The surface of the ParE toxin covered by the nanobody was largely helical: a patch of leucines bordered by acidic side chains, with a strand and a loop to one side. This ParE came from a type II toxin-antitoxin system (parDE) of Eubacteriales.

Target sequence: MYKVEVSPAANGILEEYALRCLSDNGEECALRLLDSYDQKISFLESEPLIGCARLRYVPSKYRVLNFWPHLWFVFQIKESENCVKIDYIIDDRQNYGAFLR

Starting nanobody: QVQLVETGGGLVQPGGSLRLSCTASGFRFSLLYSYWVRQAPGKGLEWLSEISRFEGETSYADSVKGRFTISRDNAKNTLYLQMNSLQPDDTAVYFCAKSIGRSSDPLGGYTYWGQGTQVTVSS

Residues were numbered sequentially along each chain, without an antibody scheme. At the outset, binder F27, L31, F54 and I100 covered the leucines, while binder R28, R53 and R102 formed salt bridges with target E27, D38 and E45, respectively. Each design was made from, and compared with, the best sequence up to that point, termed the template. All structures and effects were computed by a predictive model, and none was measured.

## Design 1: CDR3

The mutations S99→L, G101→H and R102→V lowered computed binding. Binder S99 and G101 had only grazed the target near N11, whereas R102 had made a backbone hydrogen bond with target Y37 as well as its salt bridge. Valine could not pair with an acid, a plausible cost, but the complex was too uncertain to show which mutation mattered.

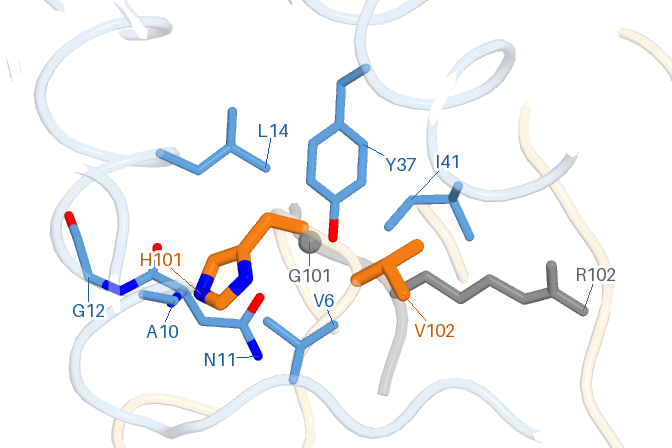
G101→H and R102→V on the template's pose, with old side chains gray, new ones orange and target residues, including N11 and Y37, blue. Dashes in these pictures mark polar contacts in a single prediction; the text follows the consensus of the predictions, so the two can differ.

## Design 2: CDR2 and CDR3

Together, R53→M, F54→W and G108→Y were predicted to be damaging. Methionine removed the charge that had paired with target D38. Tryptophan enlarged a ring already resting on target L31, L34 and D35, and tyrosine added bulk beside target P8. Crowding was possible, although no reliable pose emerged.

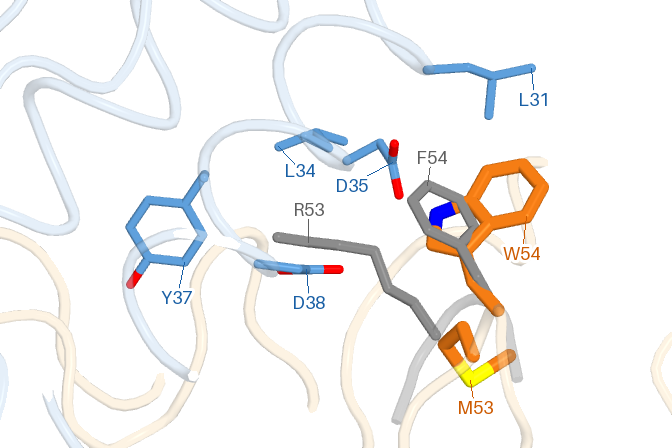
F54→W and R53→M on the template's pose, beside target L31, L34 and D38.

## Design 3: Both arginines and a serine

With R53→M, S99→M and R102→K, the nanobody was less likely to bind, by the model. Target D38 again lost its partner, and a longer side chain was introduced near target N11. Lysine kept the charge that had faced target E45, though with less hydrogen-bonding capacity than arginine. The new contacts could not be established.

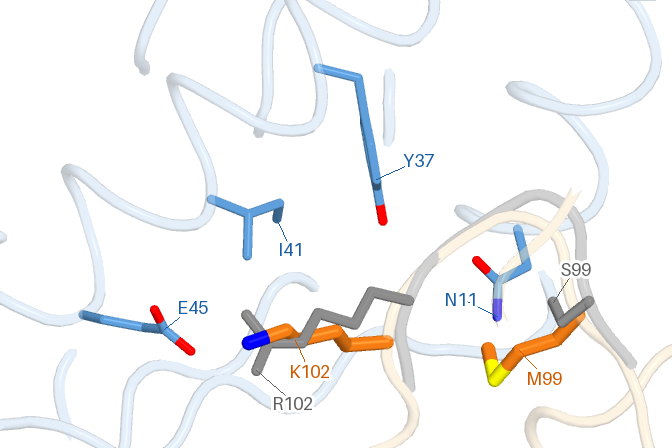
R102→K and S99→M on the template's pose, near target N11, Y37 and E45.

## Design 4: Positions 53 and 112

The modelled interface deteriorated with R53→Q and Y112→M. Neutral glutamine could not form a salt bridge with target D38, and methionine lacked the hydroxyl available for bonding to target E15. Either loss might have explained the result, as the binder's placement was uncertain.

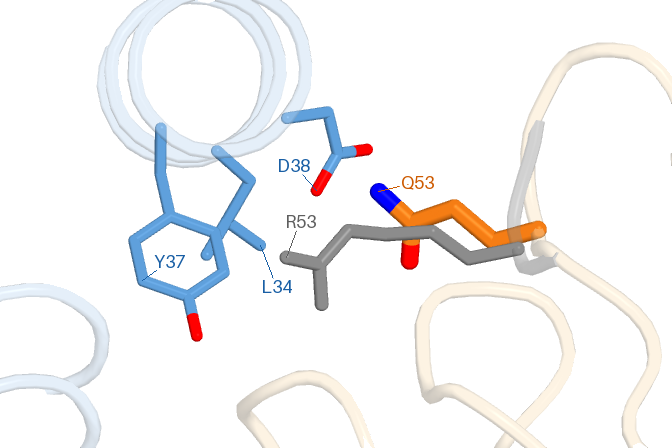
R53→Q on the template's pose, with target L34, Y37 and D38.

## Design 5: Positions 31, 54 and 101

Computed binding went up with L31→I, F54→G and G101→H, and this design became the template. Where glycine had offered little, binder H101 lay against target V6, N11 and Y37 and hydrogen-bonded to the tyrosine. Binder I31 kept the contacts with target L31 and L34, while G54 gave up most of the phenylalanine's packing.

The pose also shifted. Binder S30 gained a hydrogen bond to target E27, and R53 reached target L31. Binder R102 lost its bonds to target Y37 and E45, as did G109 to target N11. The histidine was a plausible contributor, but it had also appeared in design 1, so any benefit seemed to depend on its context.

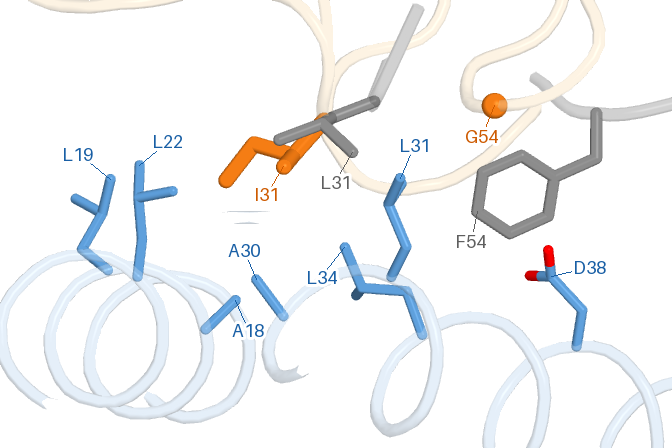
L31→I and F54→G among target L19, L22, L31 and L34.

## Design 6: Positions 27, 53 and 101

Combining F27→I, R53→K and H101→A sent computed binding sharply down. Alanine removed the ring that had engaged target V6 and Y37. The other mutations conserved chemical character but altered shape, opposite target L19 and D38. Without a dependable pose, their effects remained unresolved.

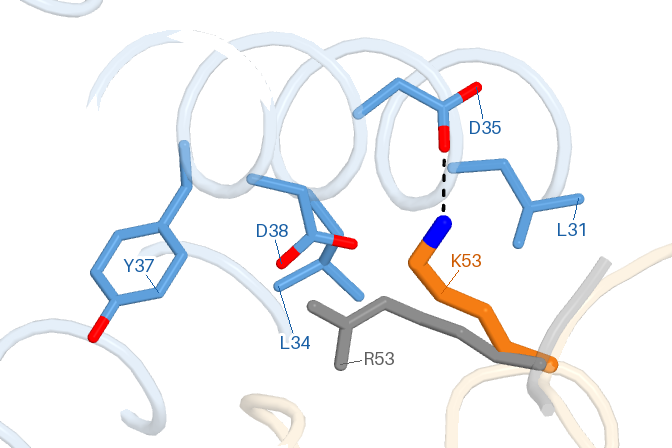
R53→K near target L31, L34 and D38.

## Design 7: Position 31

The single mutation I31→V was predicted to be severely damaging. Isoleucine had nestled against target L31 and L34, and with valine the model no longer settled on a pose. Since both side chains were nonpolar and β-branched, differing by one carbon, the result suggested that reach into the leucine patch mattered.

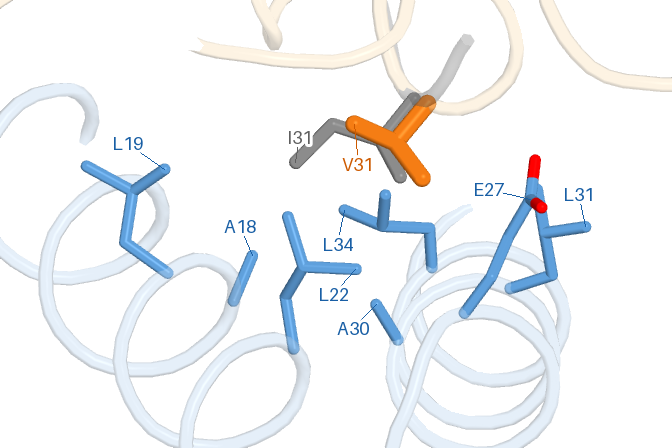
I31→V facing target A30, L31 and L34.

## Design 8: Positions 31, 53 and 101

By the model, I31→L, R53→G and H101→G made binding far less likely. The glycines deleted side chains that had bonded to target D38 and Y37, and may have loosened their loops. Leucine restored the starting residue opposite target L31 and L34. No trustworthy complex was obtained.

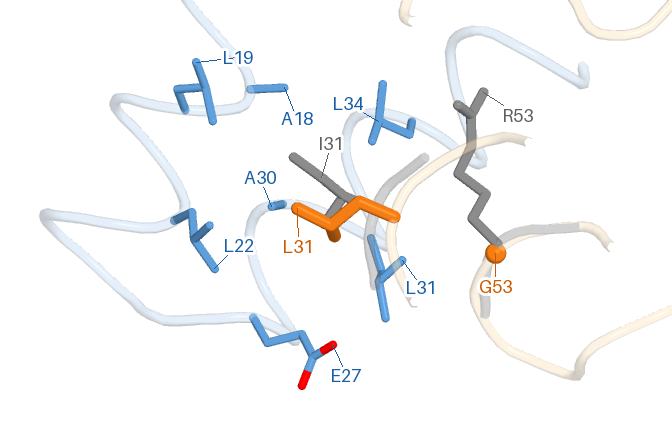
I31→L and R53→G on the template's pose, with target L22, L31 and L34.

## Design 9: Position 54

G54→I alone brought computed binding down. Isoleucine made contact with target L31 and D35, where glycine had merely brushed the leucine. However, binder R53 lost its packing against target L31, and binder H101 its packing against target Y37. The added bulk appeared to gain local contact at the expense of more useful interactions.

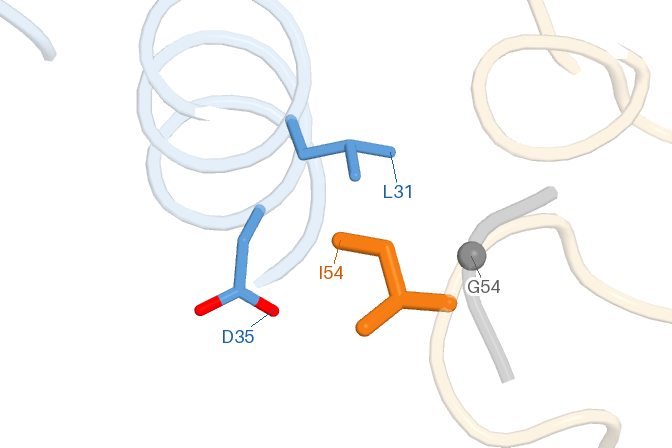
G54→I beside target L31 and D35.

## Design 10: Position 32

After L32→K, the modelled interface deteriorated greatly. Leucine had only skimmed target E15, and although lysine offered a complementary charge, the binder could not be placed with confidence. The contacts did not explain so large an effect; the leucine may have supported the binder's own loops.

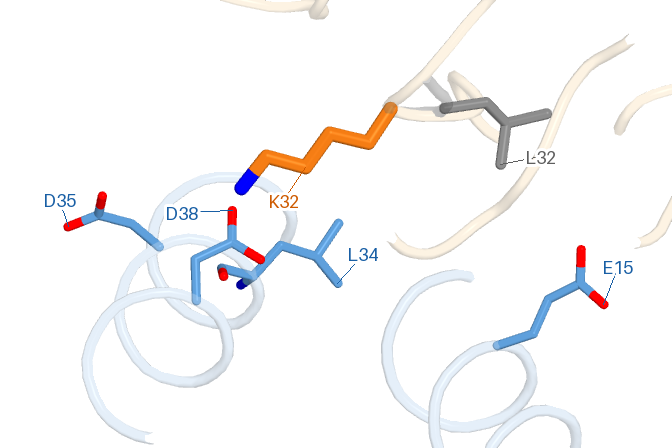
L32→K on the template's pose, with target E15, L34 and D38.

## Design 11: Positions 53 and 101

The pair R53→Y and H101→E was predicted to be highly damaging. Tyrosine could not replace the salt bridge to target D38, and glutamate put a charge where a ring had rested on target V6 and Y37. Both made the binder less positive toward an acidic surface, a likely penalty, though the resulting geometry was undetermined.

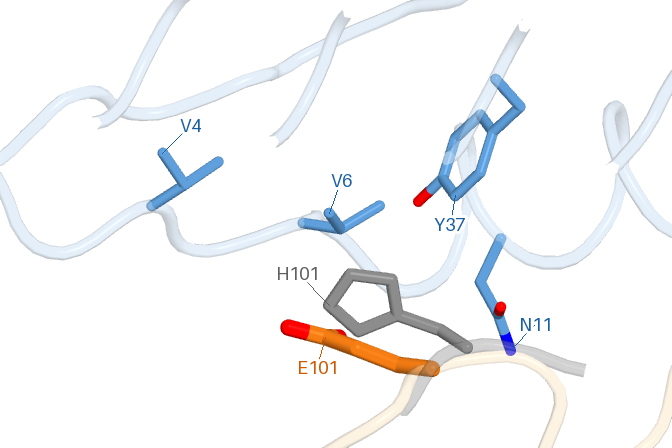
H101→E near target V6, N11 and Y37.

## Design 12: Positions 32, 100 and 101

Computed binding fell with L32→R, I100→M and H101→S, despite several new contacts. Binder R32 formed a salt bridge with target E15, M100 extended the isoleucine's footprint to target A18 and L19, and R53 bonded to the backbone of target L34. Binder S101 hydrogen-bonded to target N11 and still touched Y37, but lost both the hydrogen bond to that tyrosine and the contact with V6. These losses, or the charge at binder position 32, may have outweighed the gains.

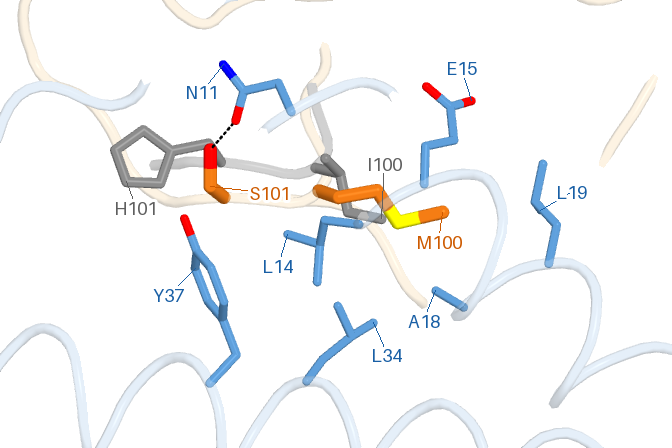
I100→M and H101→S with target N11, L14, L19 and Y37.

## Design 13: Positions 53 and 112

R53→I with Y112→H left the nanobody much less likely to bind, by the model. Isoleucine retained nonpolar character near target L31 and L34 but offered D38 no partner. Histidine was shorter than the tyrosine that had lain against and bonded to target E15. Both explanations remained tentative, since the pose was unreliable.

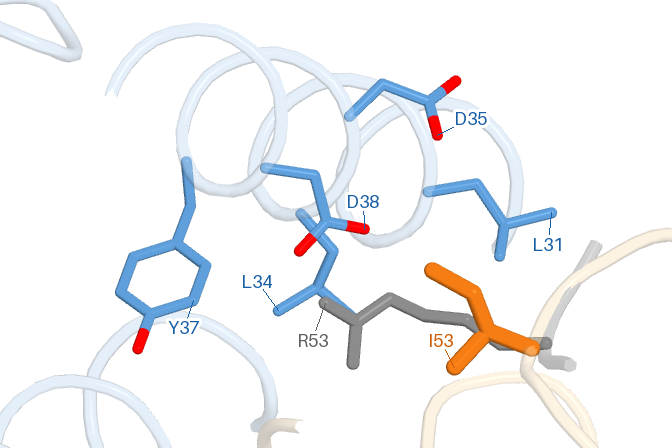
R53→I opposite target L31, L34 and D38.

## Design 14: Positions 32 and 109

The modelled interface improved with L32→F and G109→T, and both passed into the template. Neither new residue touched the target consistently, so the effect was probably indirect, perhaps through loop conformation. Binder R102 regained its salt bridge with target E45 and bonded to S42, while binder Y110 bonded to the backbone of target V6. In exchange, binder F27 left target L19, and Y112 lost its hydrogen bond to target E15.

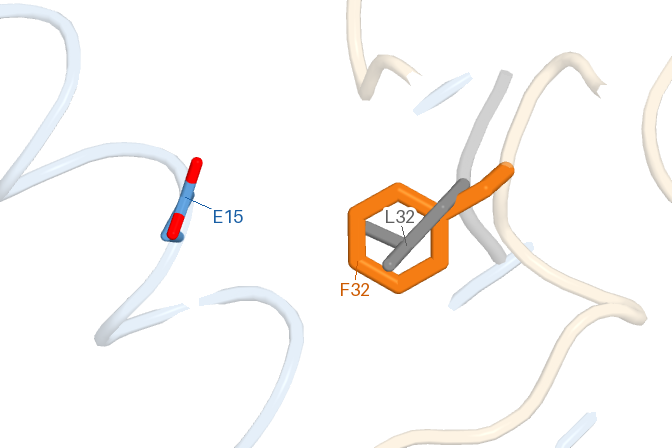
L32→F shown with target E15.

## Design 15: Positions 30, 31 and 53

A steep drop in computed binding followed S30→R, I31→L and R53→W. A long arginine replaced the serine bonded to target E27, leucine changed the branching against target L31, and tryptophan removed the charge paired with target D38. No clear pose survived to distinguish these effects.

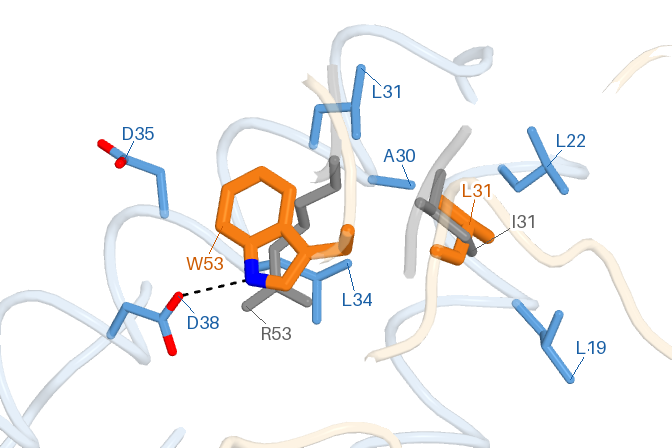
I31→L and R53→W near target L31, L34 and D38.

## Design 16: Position 28

R28→P was predicted to be advantageous and was retained. In the template, the arginine had rested on target L22 without its original salt bridge to E27. Proline kept that contact and added target L19. Its compact, nonpolar ring plausibly suited these leucines and may also have stiffened CDR1.

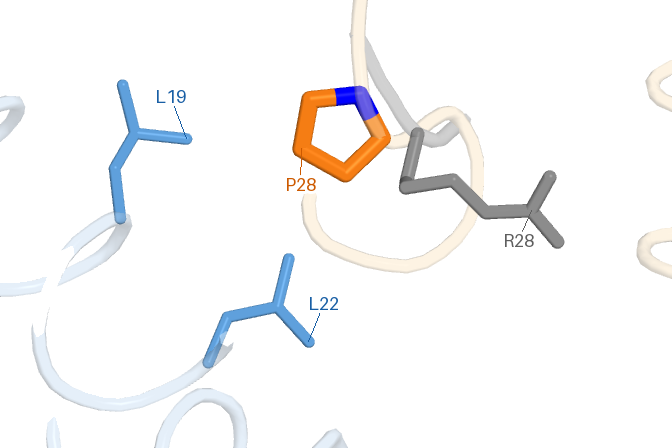
R28→P beside target L19 and L22.

## The resulting interface

Design 16 was the best overall and, by the model, far more likely to bind than the starting nanobody. It carried R28→P, L31→I, L32→F, F54→G, G101→H and G109→T.

Final sequence: QVQLVETGGGLVQPGGSLRLSCTASGFPFSIFYSYWVRQAPGKGLEWLSEISRGEGETSYADSVKGRFTISRDNAKNTLYLQMNSLQPDDTAVYFCAKSIHRSSDPLGTYTYWGQGTQVTVSS

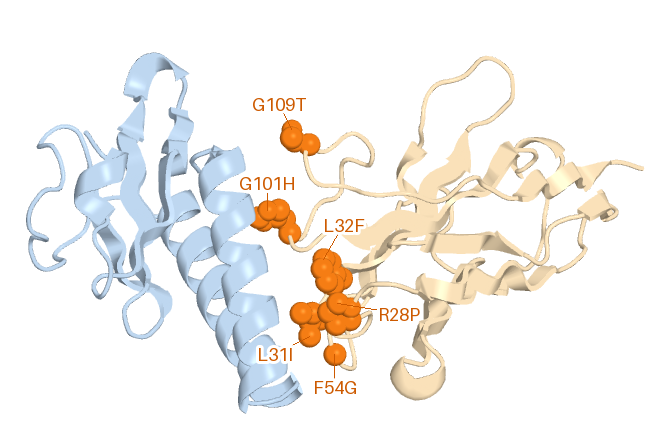
The final complex, with the target pale blue, the binder pale orange and side chains differing from the start as orange spheres.

The predictions favored closely fitted nonpolar side chains over the leucine patch: binder P28 on target L19 and L22, I31 on target L31 and L34, and I100 on target L14 and L34. Around it, they favored hydrogen-bond donors and positive charges, with binder S30 meeting target E27, Y33 and R53 meeting target D38, and R102 meeting target S42 and E45. Toward the strand, the polar rings of binder H101 and Y110 combined packing with hydrogen bonds, the former bonding to target N11 and Y37 and the latter to the backbone of target V6 and S7.

Single mutations argued against shortening binder I31 to valine, placing lysine at position 32 or filling position 54 with isoleucine. Every design that replaced binder R53 or H101 also fared worse, although each carried other mutations. Overall, the predictions favored preserving that arginine and histidine, and leaving room at binder position 54, over adding contacts at their expense.